The surface this nanobody covers is a mostly helical face of a bacterial plasmid stabilization protein, where acidic and polar side chains lie beside a stretch of leucine, alanine and phenylalanine. Every structure and every effect on binding described here is computed, and none is measured.

Target sequence: MSRPCRFAPPAENDLEDIALFIAADSPRRALSFVAELRAHCARIVDQPEAYPLREEYGAGIRITVHGRYLIFHAIRDDALVIERILHGARHLDWVRL

Starting nanobody: EVQLVESGGGLVQAGGSLRLSCAASGFTFSDYPMGWYRQAPGKQRVVVASISRRGEAIYSNSVKGRFTISRDNAKNTVYLQMNSLKPEDTAVYYCAKYLGLSGVTDGDLFDYWGQGTQVTVSS

Backbone model:
């Protein structure tokens, strides 16, 4: 098994909020989006250092793009941790992880 | 053993108000997002409003500004305050429990529905 992957509590909240937002129009699309995002996170686990550090957002933070969303992730205790999932159009100056 | 029991429906004239309640049991209520859905005769069940575990509300465009979803975790209850009701709001209203996303692989986003409560808005 490759390195473990987990979602930090704020990222779980982000994912649920996104899923509920999409489900207002299409519950089926909300489910497929969650599945797509989890699959993308599994690919990050395979090559976590392929993404440059963005430490203005926190120590060890890297960013991966998924559609209109940004996946904030880092290696913590030899696990890939998904720290936040935020819409790319948001102002990100407040993000500190 | 999950149970969702809706109440508060009824007959009301257009422009009126109703408050729906959904009493939940059989699960840790504060751990799950909740929602209200409605189904008009001959139509598909559609979302009306959802509320996150943290209390963040999301509304369909058809009800924004008229309906308010809220939750009381101490009472295991979800509410839908419906104001400025229109005849097109006539439907059976259902409370729904969202499946936790940590358990979703091939399942549905929602895993339980109540029996519904009828809302009829006369002109």
């Amino acid at each position: 098994m490759s390195r473990p992957c987990r979602f930090a509590p704020p990222a779980e909240n982000d994912l649920e909020d996104i899923a509920l937002f999409i489900a207002a129009d299409s519950p089926r699309r909300a489910l497929s989006f969650v599945a797509e995002l989890r699959a993308h996170c599994a690919r990050i686990v395979d090559q976590p250092e392929a993404y440059p550090l963005r430490e203005e957002y926190g120590a060890g933070i890297r960013i991966t793009v998924h559609g209109r969303y940004l996946i904030f992730h880092a290696i913590r205790d030899d696990a890939l941790v998904i720290e936040r999932i935020l819409h790319g159009a948001r102002h990100l100056d407040w993000v500190r992880l | 053993e999950v149970q969702l029991v809706e109440s508060g429906g009824g007959l009301v004239q257009a422009g009126g108000s109703l408050r729906l309640s959904c009493a939940a049991s059989g699960f840790t209520f504060s751990d799950y997002p909740m929602g209200w859905y409605r189904q008009a005769p001959g139509k598909q069940r559609v979302v009306v409003a959802s509320i996150s575990r943290r209390g963040e509300a999301i509304y369909s465009n058809s009800v924004k500004g008229r309906f308010t979803i809220s939750r009381d975790n101490a009472k295991n209850t979800v509410y839908l305050q419906m104001n400025s009701l229109k005849p097109e709001d006539t439907a059976v209203y259902y409370c729904a429990k969202y499946l936790g996303l940590s358990g979703v692989t091939d399942g549905d986003l929602f895993d339980y529905w109540g029996q519904g409560t009828q809302v009829t808005v006369s002109s």

Numbering runs sequentially along each chain and follows no antibody scheme. In the starting model, the binder's CDR1 rests Pro33 on target Glu16 and Leu20. CDR2 brings Arg53 and Arg54 to target Asn13, Glu16 and Asp17, and Ile58 to target Leu20 and Phe21. CDR3 spreads over target residues from Leu15 to Arg38, and framework Val47 meets target Ala24. Each step edits the binder and ranks the variant against the incumbent, the best design so far.

The first step is Gly100Arg in CDR3, where the glycine has no lasting contact with the target. The variant is predicted to bind more tightly and becomes the incumbent. Arg100 forms a salt bridge with target Glu12. Elsewhere, binder Arg53 engages target Glu16 more fully and binder Leu109 reaches target Pro27, while binder Leu101 leaves target Val34. The gain probably comes from a long, positive side chain reaching a carboxylate that glycine cannot.

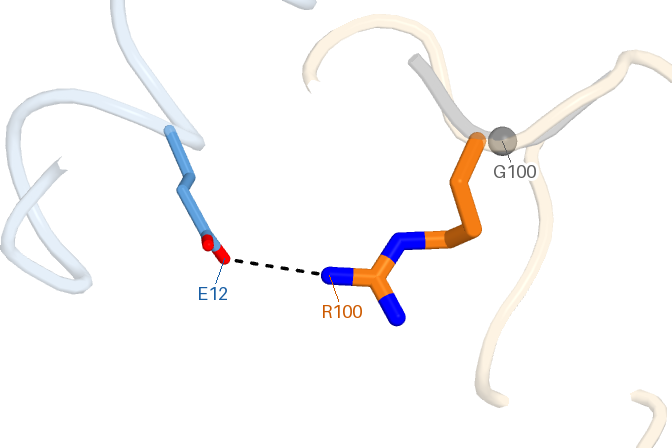
Gly100Arg is shown with the old residue in gray, the new side chain in orange and target Glu12 in blue. Here and below, any dashes link polar atoms that lie close in one sampled model; only those that persist from model to model count as bonds in the text.

Glu56Ser replaces a CDR2 glutamate that only grazes target Asp17. Predicted binding is about the same, so the incumbent stays. Ser56 makes no steady contact. Removing a negative charge near an aspartate could ease repulsion, but this position seems too peripheral for that to matter.

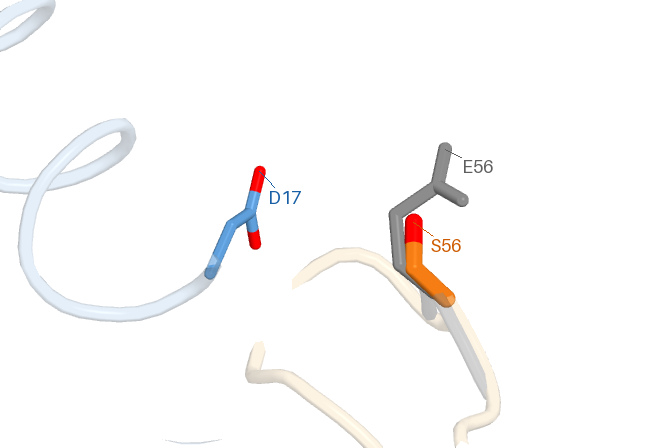
Glu56Ser is shown beside target Asp17.

In CDR3, Asp108Trp changes an aspartate that sits at the very edge of contact with target Leu31. The edit is expected to hurt and is dropped. The variant has no reliable pose, so its contacts cannot explain the result. Hydrophobic target residues nearby do not guarantee that an indole ring will fit.

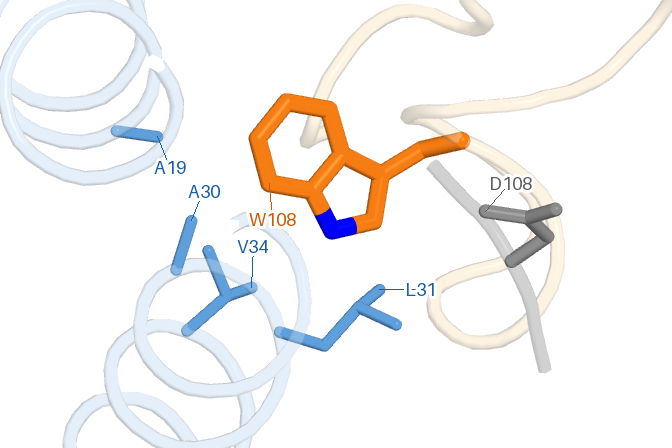
Asp108Trp is laid onto the earlier design's pose, with target Ala19, Ala30, Leu31 and Val34.

Arg54Tyr exchanges a CDR2 arginine that lies against target Asn13, hydrogen-bonds to it and forms a salt bridge with target Asp17. This variant is predicted to bind far more weakly, and Arg54 stays. No dependable complex emerges. Tyrosine can pack and donate a hydrogen bond, but it has no positive charge to offer the aspartate, which is the likely loss.

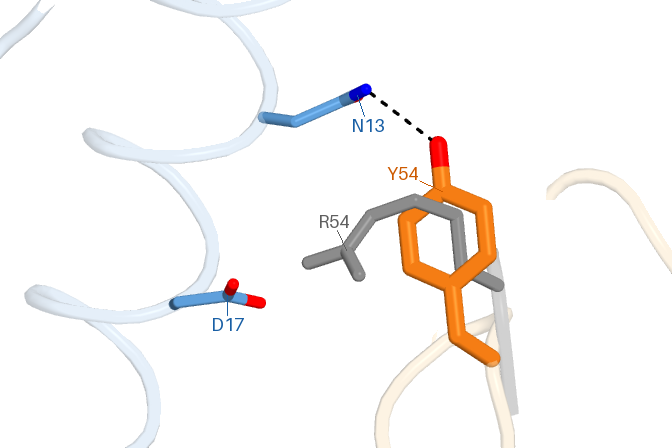
Arg54Tyr appears with target Asn13 and Asp17.

The next step, Arg100Ser/Leu109Ala, alters two CDR3 residues: the arginine paired with target Glu12 and the leucine resting on target Pro27 and Leu31. Together the edits are expected to hurt badly, and neither is kept. The binder cannot be placed with confidence. The shorter side chains presumably give up both a charge pair and hydrophobic cover, though this step cannot divide the cost between them.

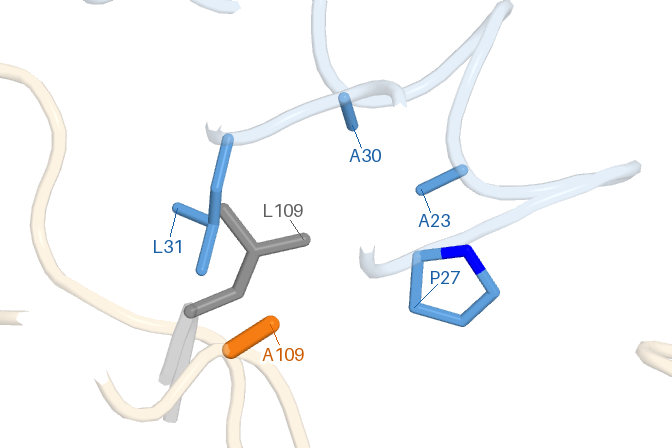
The Leu109Ala edit is shown with target Ala23, Pro27, Ala30 and Leu31.

Tyr98Ile puts a branched aliphatic side chain in place of a CDR3 tyrosine that leans on target Leu20. The prediction is tighter binding, and the variant takes over as incumbent. Ile98 touches the same leucine, so the contacts alone do not explain the gain. A smaller hydrophobic residue may simply sit more comfortably between the loop and the helix.

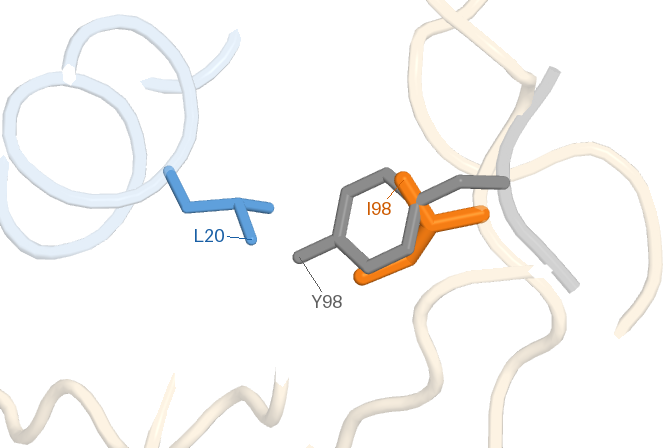
Tyr98Ile is shown next to target Leu20.

Pro33Glu changes the CDR1 proline that lies against target Glu16 and Leu20. Much weaker binding is predicted, so the proline is retained. With no trustworthy pose, the reason is an inference: glutamate would bring negative charge to an already acidic patch, and it would remove a compact ring that restrains the loop.

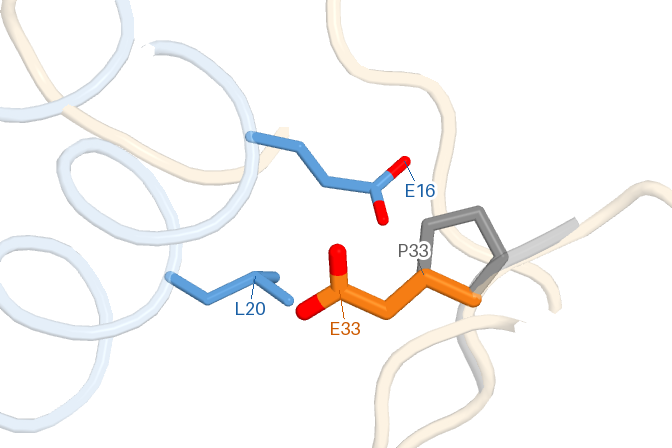
Pro33Glu is laid onto the earlier design's pose, with target Glu16 and Leu20.

Arg53Lys swaps one positive residue for another in CDR2. The arginine hydrogen-bonds to target Asn13 and holds target Glu16 through packing, a salt bridge and a backbone hydrogen bond. The variant is predicted to bind more weakly and is set aside. Lys53 keeps the salt bridge and packing but loses the hydrogen bonds, and binder Leu101 slips off target Ala19. Charge alone appears insufficient here, probably because arginine's broad guanidinium group can serve several partners at once.

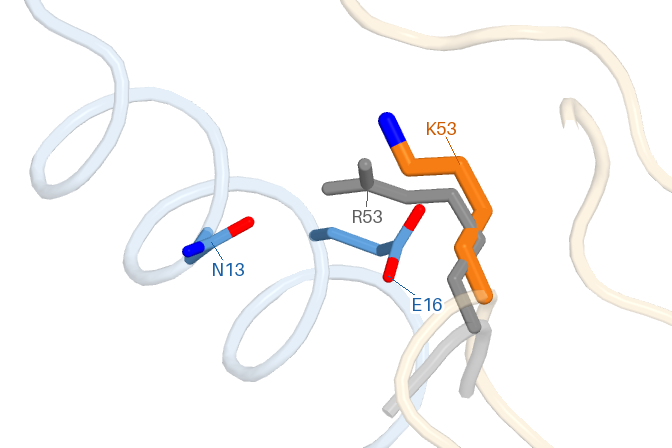
Arg53Lys is drawn with target Asn13 and Glu16.

Ser50Tyr/Gly103Val enlarges two small residues, a CDR2 serine that brushes target Leu20 and a CDR3 glycine that brushes target Arg38. The pair is expected to help, and both edits enter the incumbent. Tyr50 lies across target Leu20, Ala23 and Ala24, while Val103 still hardly reaches the arginine.

The surrounding interface shifts too. Binder Ser52, Ser102 and Val104 now meet target Glu16, Phe7 and Val34, respectively. Binder Ile98 eases off target Leu20, binder Phe110 leaves target Pro27, and binder Leu101 loses its backbone hydrogen bond to target Arg38. A ring covering the low surface formed by the alanines is a plausible source of the gain, but neither edit is tested alone.

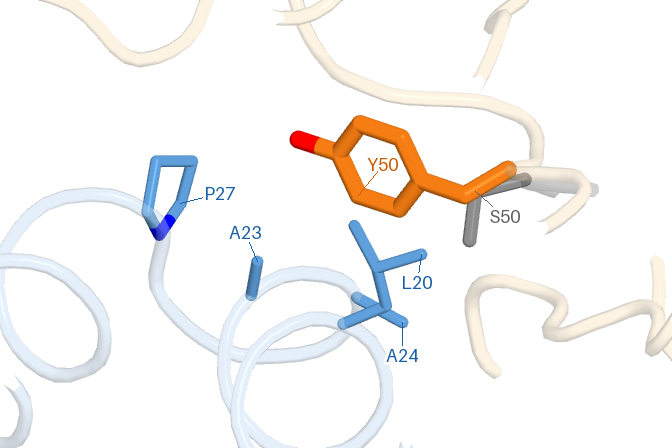
The Ser50Tyr edit is shown with target Leu20, Ala23, Ala24 and Pro27.

Arg100Ser now comes by itself, replacing the arginine that pairs with target Glu12. The variant is predicted to bind far more weakly, and the incumbent holds. Ser100 finds no steady partner. Binder Ser102 loses its hydrogen bond to target Glu12 and its contact with target Phe7, and binder Ser52 leaves target Glu16, although binder Leu101 regains its backbone bond to target Arg38. The salt bridge may therefore also position the neighboring loop. This edit could account for the earlier Arg100Ser/Leu109Ala result, which leaves the worth of Leu109 unsettled.

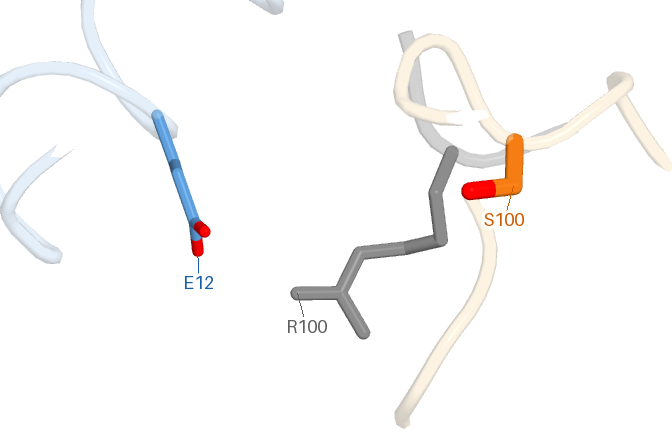
Arg100Ser is shown opposite target Glu12.

Arg100Asn puts a neutral amide in place of the same salt-bridge partner of target Glu12. This edit is expected to hurt greatly, and Arg100 remains. Asn100 makes no lasting contact. Binder Ser102 again parts from target Phe7 and Glu12, binder Val104 leaves target Val34, and the backbone bond from binder Leu101 to target Arg38 returns. Taken with glycine and serine, the result suggests that the position needs reach and positive charge.

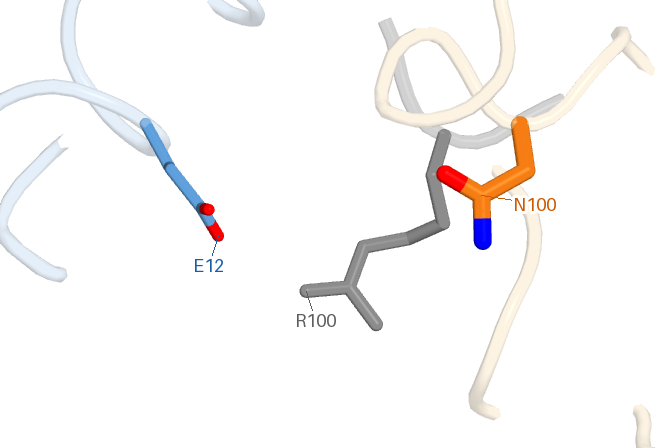
Arg100Asn is drawn with target Glu12.

Pro33Tyr places an aromatic ring where the incumbent's proline rests on target Glu16. Predicted binding is far weaker, and the edit is discarded. The pose is too uncertain to read. Since an acidic and an aromatic replacement both fare poorly, the common cause may be the loss of proline's small size or its backbone constraint.

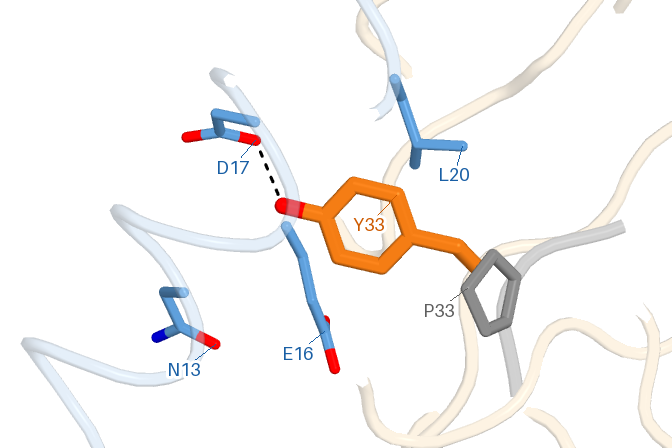
Pro33Tyr appears with target Asn13, Glu16, Asp17 and Leu20.

Thr105Trp enlarges a CDR3 threonine that has only glancing contact with target Arg38. The edit is expected to hurt, so threonine stays. Trp105 does settle against the arginine, but binder Leu101 loses target Glu16 and binder Val104 loses target Val34. The new contact seems to come at the price of displacing the rest of the loop.

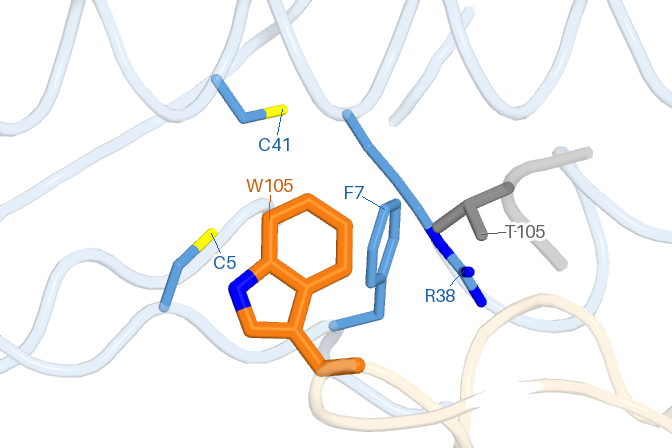
Thr105Trp is shown with the old binder laid onto the new pose, near target Cys5, Phe7, Arg38 and Cys41.

Ile58Phe changes a CDR2 isoleucine that, in the incumbent, lies against target Leu20. The variant is predicted to bind more tightly and is carried forward as the incumbent. Phe58 keeps that contact and extends to target Asp17 and Phe21, while binder Val47 picks up target Pro27. The flat ring probably helps by spanning adjacent turns of the helix without dislodging its neighbors.

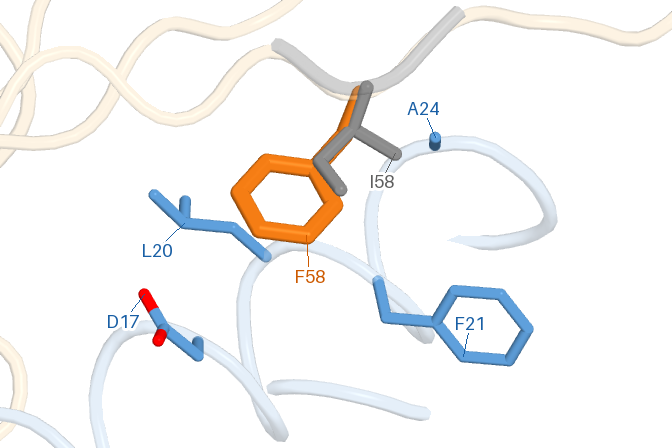
Ile58Phe is shown with target Asp17, Leu20, Phe21 and Ala24.

Tyr59Phe removes the hydroxyl from a CDR2 tyrosine that skims target Ala24. It is expected to make little difference, and the incumbent keeps tyrosine. Phe59 is just as marginal a contact, which suggests that the hydroxyl does little at this interface.

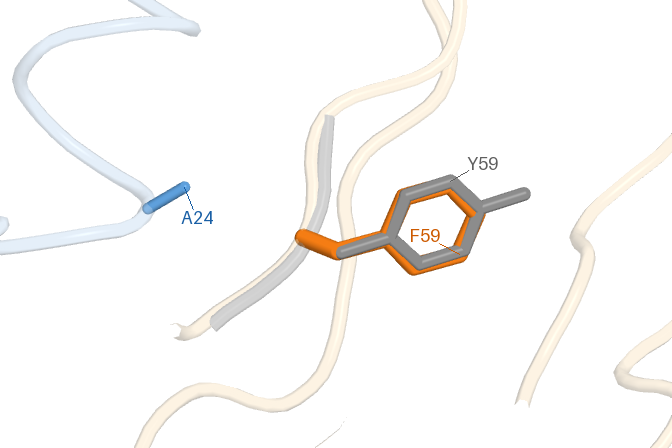
Tyr59Phe is drawn beside target Ala24.

Ile98Trp revisits a CDR3 position where the isoleucine now makes only faint contact with target Leu20. The prediction is much weaker binding, and Ile98 stays. Trp98 presses on target Leu20 and Ala23, but the salt bridge from binder Arg100 to target Glu12 is lost. Binder Val47 also leaves target Pro27, and binder Ser52 leaves target Glu16. The indole likely acts as a wedge, consistent with the earlier preference for isoleucine over tyrosine.

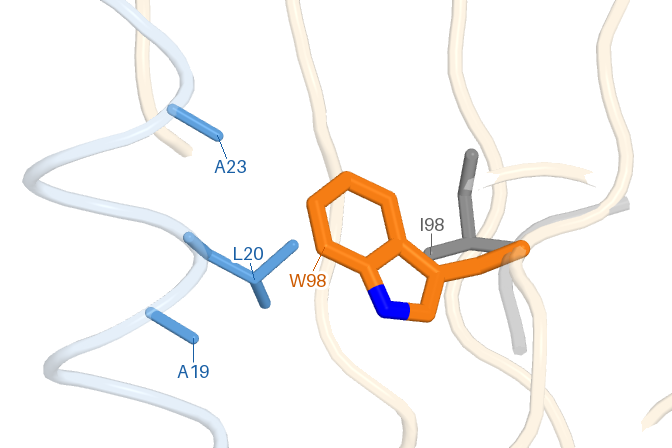
Ile98Trp appears with target Ala19, Leu20 and Ala23.

Ile98Leu trades the same isoleucine, at the fringe of target Leu20, for its isomer. Predicted binding is essentially unchanged, and the incumbent stands. Leu98 touches the target just as lightly. Across the residues tried here, moderate size and aliphatic character seem to matter more than the point of branching.

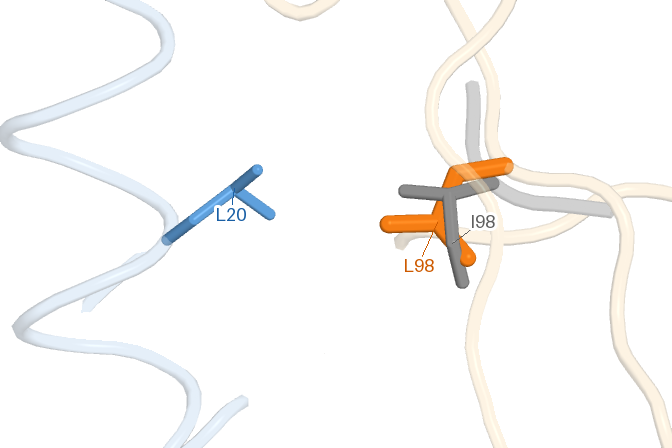
Ile98Leu is shown beside target Leu20.

The best design of the series carries Ser50Tyr/Ile58Phe/Tyr98Ile/Gly100Arg/Gly103Val. It is predicted to bind far more tightly than the start, and its interface is modelled with confidence.

Final nanobody: EVQLVESGGGLVQAGGSLRLSCAASGFTFSDYPMGWYRQAPGKQRVVVAYISRRGEAFYSNSVKGRFTISRDNAKNTVYLQMNSLKPEDTAVYYCAKILRLSVVTDGDLFDYWGQGTQVTVSS

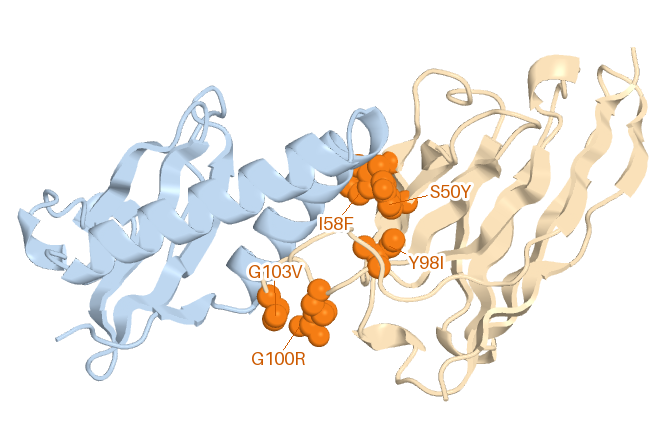
The whole final complex is shown with the target in pale blue, the binder in pale orange and the side chains that differ from the start as orange spheres.

Against this target, the predictions favor arginines facing the acidic part of the helical surface: binder Arg100 for target Glu12, binder Arg53 for target Glu16 and Asn13, and binder Arg54 for target Asp17. Every neutral replacement tried at binder positions 54 and 100 is expected to hurt, and even lysine falls short at 53.

On the adjoining hydrophobic patch, from target Leu20 to Ala24, the predictions favor aromatic cover from CDR2. Binder Phe58 has direct support, while Tyr50 is supported only together with Val103. Binder positions 33 and 98 appear to need compact side chains, with proline at the first and isoleucine or leucine at the second. Binder Leu101, Ser102, Val104 and Leu109 complete the modelled CDR3 interface, though none is tested alone, and the modest edits at 56 and 59 make little difference.

The predictions argue against trading away the arginines or Pro33, and against tryptophan at binder positions 98, 105 and 108. A larger side chain can gain a local contact and still be expected to weaken binding, especially when it costs the salt bridge to target Glu12.